# Fitting a nanobody to a NifU family protein

A methionine on a helix sits at the heart of this binding site, its flexible, oily side chain flanked by other nonpolar residues, with acidic ones around the edges. The target is a NifU family protein from Actinomycetota, possibly a single domain of it, and the binder is a nanobody. All structures and outcomes here are predicted by computer, not measured at the bench.

Target sequence: MSGRRQPDIESVVSALHPFSSGLEADGYTLQVGLADGEGLCVEIVAGPEACEDCLIPKEMFTQMIVSTLDSKGLAFERVTLVYPNDRN

Starting nanobody: QVQLVESGGGLVQAGGSLRLSCAASGRKYSIFDTGWFRQAPGKEREFVAAIDLTRGRTYYADSVKGRFTISRDNAKNTVYLQMNSLKPEDTAVYYCAATFIYDDDDSEDDFQFYWGQGTQVTVSS

The predicted pose of the binder on its target:
Amino acid sequence: MSGRRQPDIESVVSALHPFSSGLEADGYTLQVGLADGEGLCVEIVAGPEACEDCLIPKEMFTQMIVSTLDSKGLAFERVTLVYPNDRN
Amino acid sequence: QVQLVESGGGLVQAGGSLRLSCAASGRKYSIFDTGWFRQAPGKEREFVAAIDLTRGRTYYADSVKGRFTISRDNAKNTVYLQMNSLKPEDTAVYYCAATFIYDDDDSEDDFQFYWGQGTQVTVSS
């Protein structure tokens, strides 16, 4: 019986490792959380040494994340990307 | 109106190489952060590679790492995807996506995000 695999945090973190390692070099941490209704929240958290203008624009990074997860069979109905500046 | 224009697609034998280009059609716009994506028949769109202008950091999907190289020529305002050691499974429509910066007094400084029209890459065995 083939079907949608249940997403888990470990698989998502592994799939996004190429992005998280690059972000760490710029002083950011990538955090993921599962939400009810098969949503995924990806939050970018600025550390004390974060480079303020080093983040890829949110629209581009959302496409990178969604395309990567979709191609690995980890698709979510909703993916929300939260940047540090979203809360001005 | 600004448009992204991909070029360099075509038919190539397995083991061969192609170089895709992504350039803006308008003279007042600079391509900024750029990504390449591809979609094969019957498959989901797949991330291939991206380049971050600020630090020049590059990102690659595992399926292309070591074979594809993304780069930027600032003088030509063009982003390239060099594809080496091509395989039949690389066959797809390749899309670039990029952010633009409008080159004026920045009174209206919104970044614009656009997809290109796509270019077909076909790798025969």

Numbering runs sequentially along each chain, not by an antibody scheme. That methionine, target M60, shares its helix with E59, Q63 and M64, and the nanobody's framework and CDR3 loop lie against it. CDR2 reaches the target's D53–P57 loop and another helix carrying F19, G22 and D26.

Mutations are always in the nanobody. Each mutant is made from, and compared with, the baseline, meaning the best design so far.

## CDR2 and the helix carrying target D26

Binder R57 lies against target G22 and forms a salt bridge with D26. What does R57S do?

Result: The mutant ranks worse and is set aside. Serine still hydrogen-bonds to D26, but a short, neutral side chain probably cannot replace arginine's charge and reach.

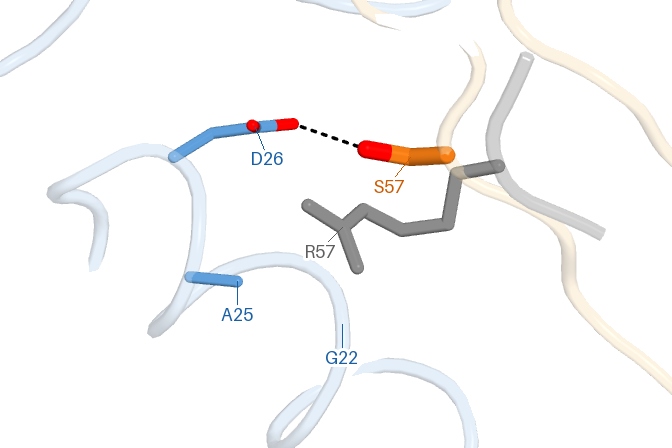
R57S near target G22, A25 and D26, with the old side chain gray, the new one orange and target residues blue. These views use one predicted model apiece and draw its polar contacts as dashes; the text follows the consensus of the predictions, so the two can differ.

What if R57G removes the side chain facing G22 and D26 altogether?

Result: This ranks far worse, so R57 stays. Glycine makes no lasting contact, and binder D52 loses its packing on target I56. Lacking even serine's hydrogen bond may explain the larger drop, as may a looser backbone.

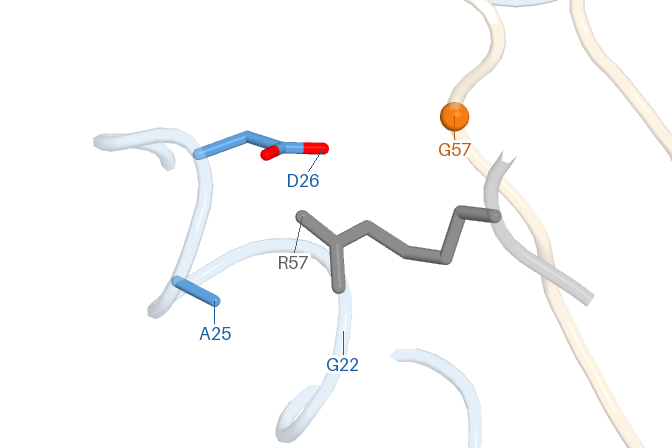
R57G beside target G22, A25 and D26.

## Across the CDR loops

Binder D33 rests on target P57, R57 pairs with D26, and F113 covers E59, M60 and Q63. How does D33Y+R57S+F113E fare?

Result: It ranks far worse and is dropped, with no reliable placement on the target. R57S is already unfavorable alone, and glutamate near target E59 could add repulsion, but the shares of blame are unknown.

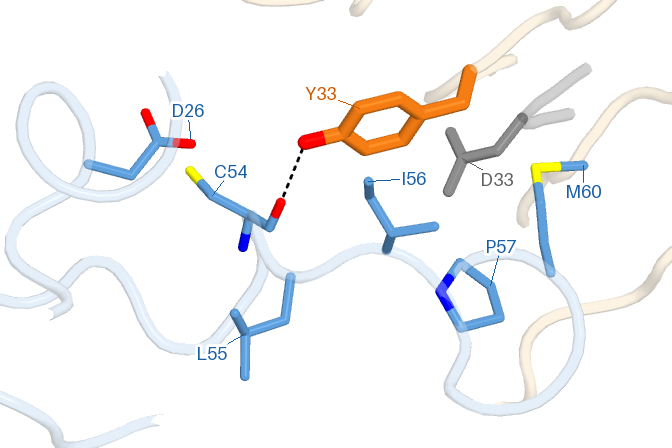
D33Y with target residues including I56, P57 and M60.

In CDR3, neither D105 nor S107 keeps contact with the target. Does D105G+S107Y matter?

Result: The ranking is essentially unchanged, and the starting design remains the baseline. Neither new residue engages the target.

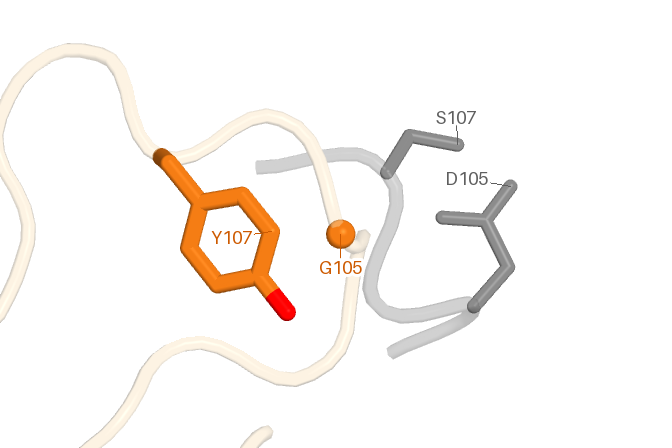
D105G+S107Y, with the old binder overlaid on the new pose and no target residue close enough to draw.

Binder T34 grazes target M60, A50 sits against M64, and F113 spans E59, M60 and Q63. What comes of T34I+A50F+F113K?

Result: The combination ranks worse and is not kept. F50 packs against target I56 and M64, K113 forms a salt bridge with E59, and I34 has no lasting contact. The packing of F113 is gone, along with framework contacts to target S67 and D70. The new interactions apparently do not repay those losses.

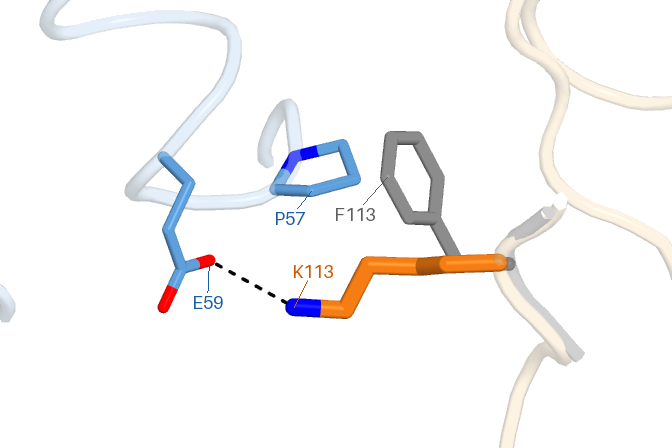
F113K near target P57 and E59, with the old binder overlaid on the new pose.

Binder T54 hydrogen-bonds to the backbone of target D53 and touches C54, while D104 and D106 have no regular partner on the target. Where does T54R+D104Y+D106F land?

Result: It ranks better and becomes the baseline. R54 only brushes target D53, L55 and P57, the new aromatics stay unengaged, and binder D52 loses contact with I56, so contacts do not explain the gain. Adding an arginine and removing two aspartates may suit this acidic target, though no mutation is isolated.

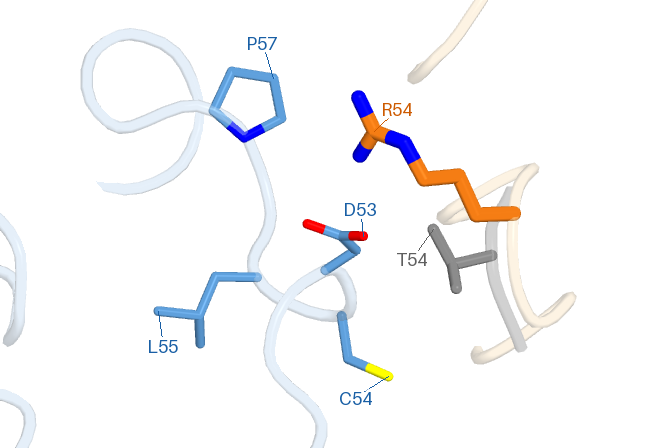
T54R beside target D53, C54, L55 and P57.

## The end of CDR2

In this baseline, binder R57 hydrogen-bonds to the backbone of target G22 as well as pairing with D26. What is the effect of R57Y?

Result: Tyrosine ranks far worse, and arginine is retained. The ring merely skims target A25 and D26. Together with serine and glycine, this suggests that the position needs a long, positively charged side chain, and that bulk is no substitute.

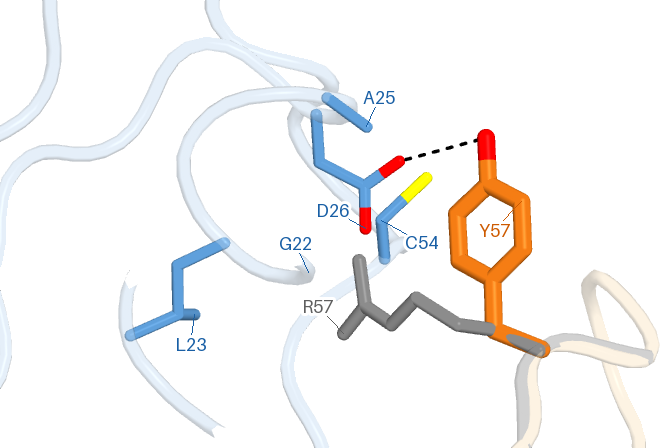
R57Y with target residues including G22, A25 and D26.

Binder Y59 lies across target F19, I56 and M64. How does Y59E compare?

Result: It ranks far worse, yields no dependable pose and is discarded. A likely cause is that glutamate brings a charge to a nonpolar patch while removing the ring that covered it.

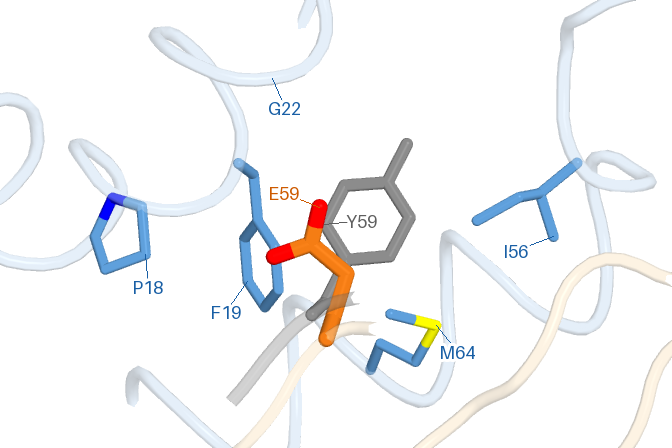
Y59E among target P18, F19, G22, I56 and M64.

## CDR3 and the surroundings of target M60

Binder S107 still has no persistent target contact. What happens with S107Y alone?

Result: This mutant ranks better and is carried forward. Y107 makes no lasting contact either, leaving the gain unexplained. Its earlier, neutral appearance came with D105G and on a different baseline, so context may matter.

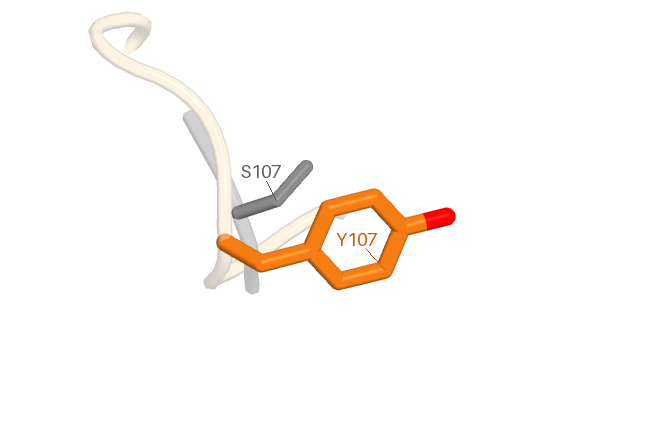
S107Y, with no target residue near enough to show.

Binder G35 and A98 each lightly touch target M60. What does enlarging them with G35L+A98F do?

Result: The pair ranks far worse, and both small residues stay. L35 packs against target M60 and M64, and F98 finds no stable contact. Binder F37 loses Q63 and M64, and Y59 loses G22, suggesting that the added bulk displaces existing packing.

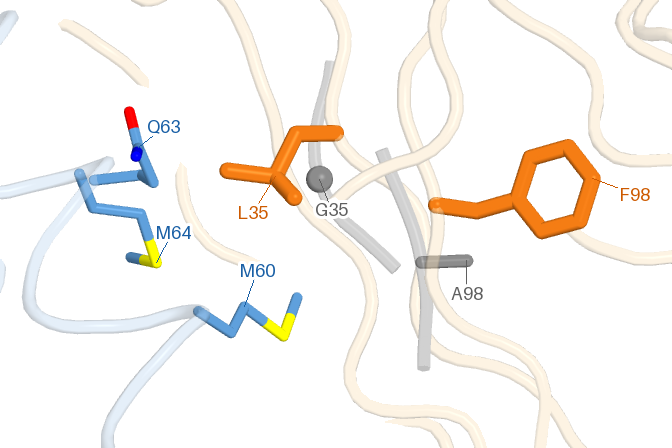
G35L+A98F near target M60, Q63 and M64.

The ring of binder F113 rests on target E59, M60 and Q63. How does F113D rank?

Result: Far worse, with no trustworthy pose, so F113 remains. Aspartate offers little packing surface and is probably repelled by E59.

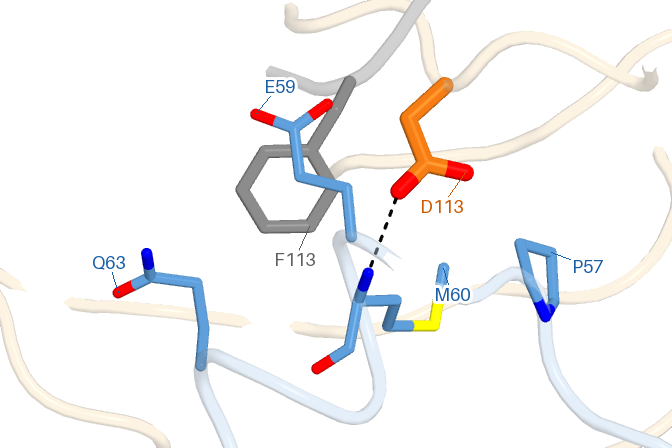
F113D beside target P57, E59, M60 and Q63.

Binder A97 just reaches target M60, which F113 also touches. What about A97F+F113D?

Result: This too ranks far worse and is rejected. F97 packs against target E59 and M60, but D113 sits near the like charge of E59. Binder D62 gains a salt bridge to target K72, while framework packing on S67, D70 and S71 disappears. A ring at 97 does not appear to compensate for aspartate at 113.

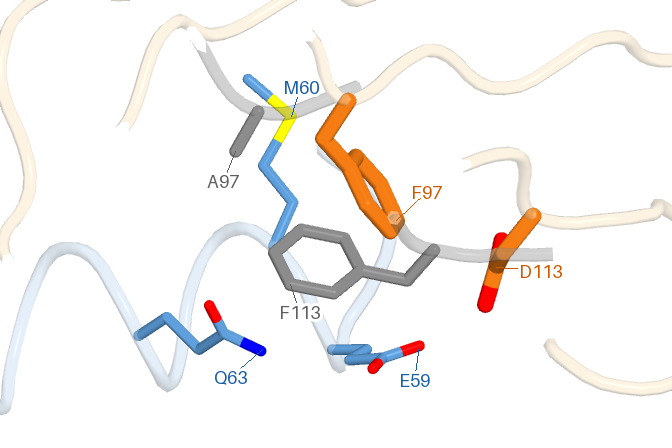
A97F+F113D near target E59, M60 and Q63.

Binder R54 now touches target D53 and hydrogen-bonds to its backbone, and F113 still covers E59, M60 and Q63. What follows from R54D+F113H?

Result: The design ranks far worse and cannot be placed with confidence, so the baseline stands. Aspartate may repel D53, and the smaller, more polar histidine may pack less well. Either or both could be responsible.

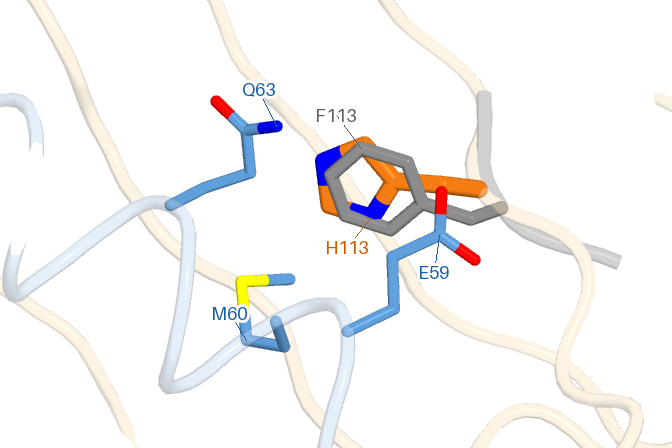
F113H with target E59, M60 and Q63.

Binder T34 has a glancing contact with target M60, and I101 has no regular contact. What does T34M+I101N bring?

Result: It ranks better, and both mutations join the baseline. M34 still only grazes M60, and N101 remains unengaged. Elsewhere, binder F111 comes to rest on target E59, while A50 loses M64 and Y59 loses F19 and G22. The benefit may be indirect, through a shift in the loops, and cannot be assigned to either mutation.

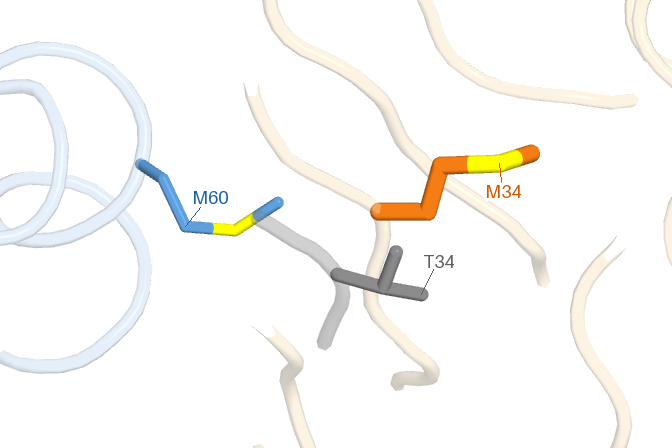
T34M beside target M60.

## CDR3 and the edge at target E59

Binder T99 sits against target P57 and E59, while D105 has no steady partner. How does T99A+D105G do?

Result: The mutant ranks worse and is not adopted. A99 keeps P57 but loses E59. Binder F111 also leaves E59 and D52 leaves I56, although A50, R57 and Y59 regain packing. Threonine may help seat CDR3 against E59.

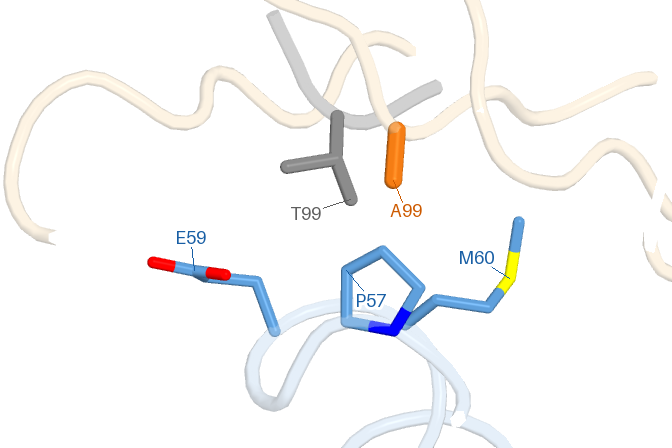
T99A near target P57, E59 and M60.

Binder F111 leans on target E59, whereas F100 and D105 make no lasting contact. What is the outcome of F100D+D105G+F111G?

Result: It ranks far worse, leaving the baseline as it is. G111 hydrogen-bonds to E59 through its backbone, G105 brushes target Y83 and N85, and D100 stays unengaged. Losing two rings and gaining two glycines could make CDR3 too floppy.

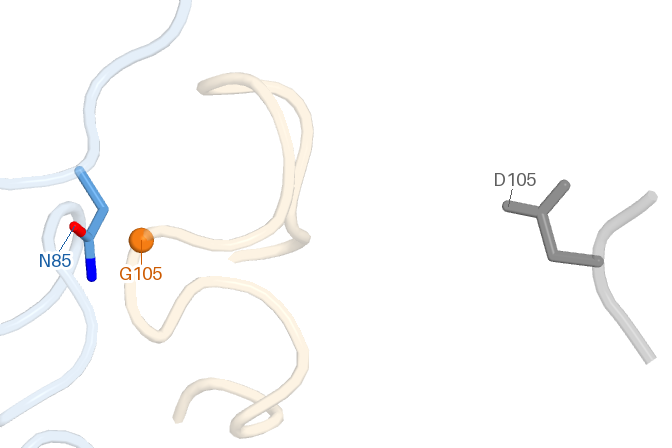
D105G near target N85, with the old binder overlaid on the new pose.

What does D105G do by itself, at a position with no sustained target contact?

Result: It ranks about level with the baseline, which keeps D105. Glycine makes no stable contact either. This points to T99A as the likelier cause of the drop with T99A+D105G.

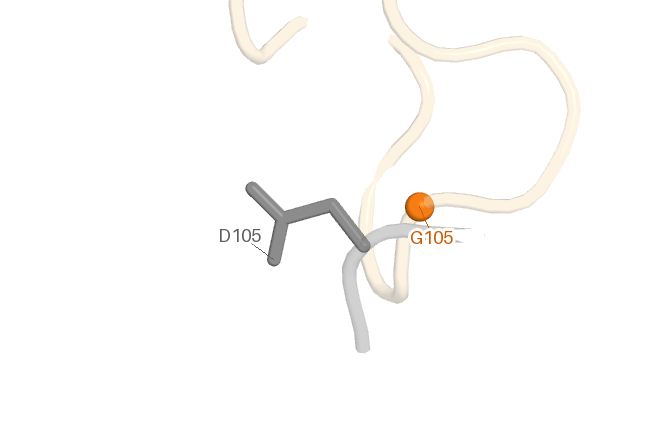
D105G, with no target residue close enough to draw.

Binder T99 and F111 both touch target E59, and T99 also meets P57. Where does T99A+F111G rank?

Result: Worse than the baseline, so neither mutation is kept. A99 packs against target P57 and M60, while G111 scarcely reaches E59. Reduced packing around E59 is again a plausible cause.

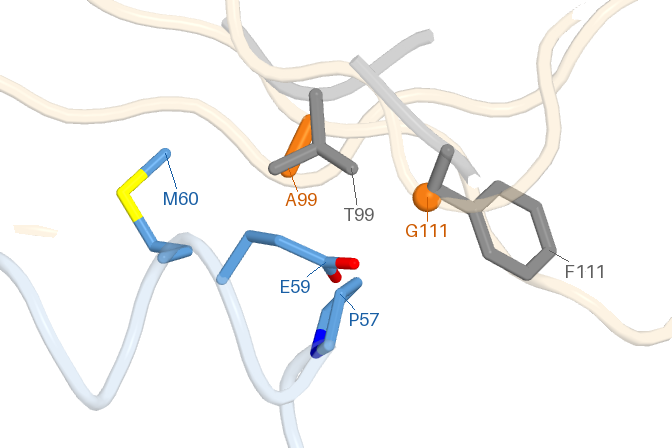
T99A+F111G beside target P57, E59 and M60.

Binder K28, in CDR1, and D105 lack steady target contacts, while F111 rests on E59. How does K28T+D105G+F111G fare?

Result: This mutant ranks far worse and is dropped. T28 and G105 remain unengaged, G111 only skims E59, and binder D52 loses I56 as A50 regains M64. Losing the ring and a positive charge may both matter. Every mutant containing F111G ranks lower, but none tests it alone.

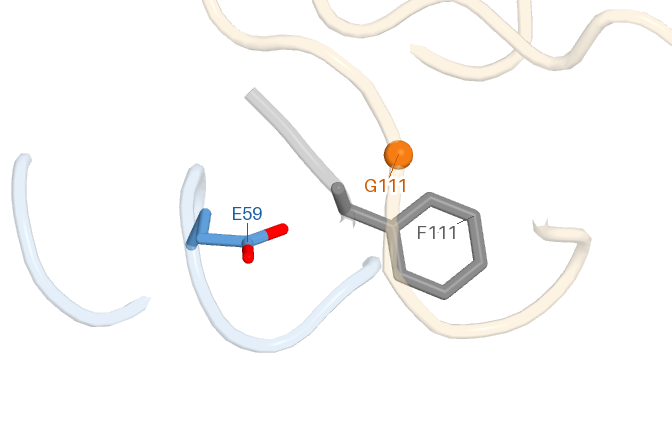
F111G next to target E59.

## The whole interface

The best design carries T34M+T54R+I101N+D104Y+D106F+S107Y. It ranks far better than the starting nanobody, and its interface is predicted with confidence.

Final nanobody: QVQLVESGGGLVQAGGSLRLSCAASGRKYSIFDMGWFRQAPGKEREFVAAIDLRRGRTYYADSVKGRFTISRDNAKNTVYLQMNSLKPEDTAVYYCAATFNYDYDFYEDDFQFYWGQGTQVTVSS

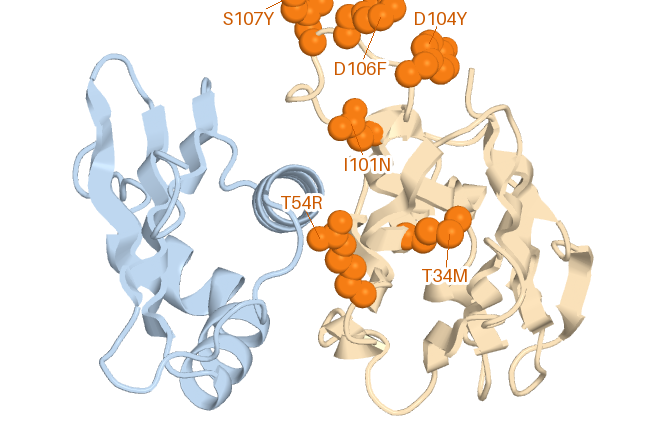
The final complex, with the target pale blue, the binder pale orange and side chains that differ from the start as orange spheres.

The predictions favor aromatic cover for the target's nonpolar center. Binder Y59 lies on I56 and M64, and F113 on E59, M60 and Q63. Framework F37, F47 and W115 complete that surface, although no mutant tests them. At the edges, the predictions favor arginine at binder position 57 to pair with target D26 and, less certainly, threonine at 99 and phenylalanine at 111 against target E59.

The retained mutations make little direct contact, so their predicted benefit may come from loop shape and a less negative overall charge. For predicted binding, avoid acidic residues at binder positions 59 and 113 and the loss of the charge at 57. Be wary also of adding bulk at 35 and 98 together, or of trimming the CDR3 side chains that meet target E59.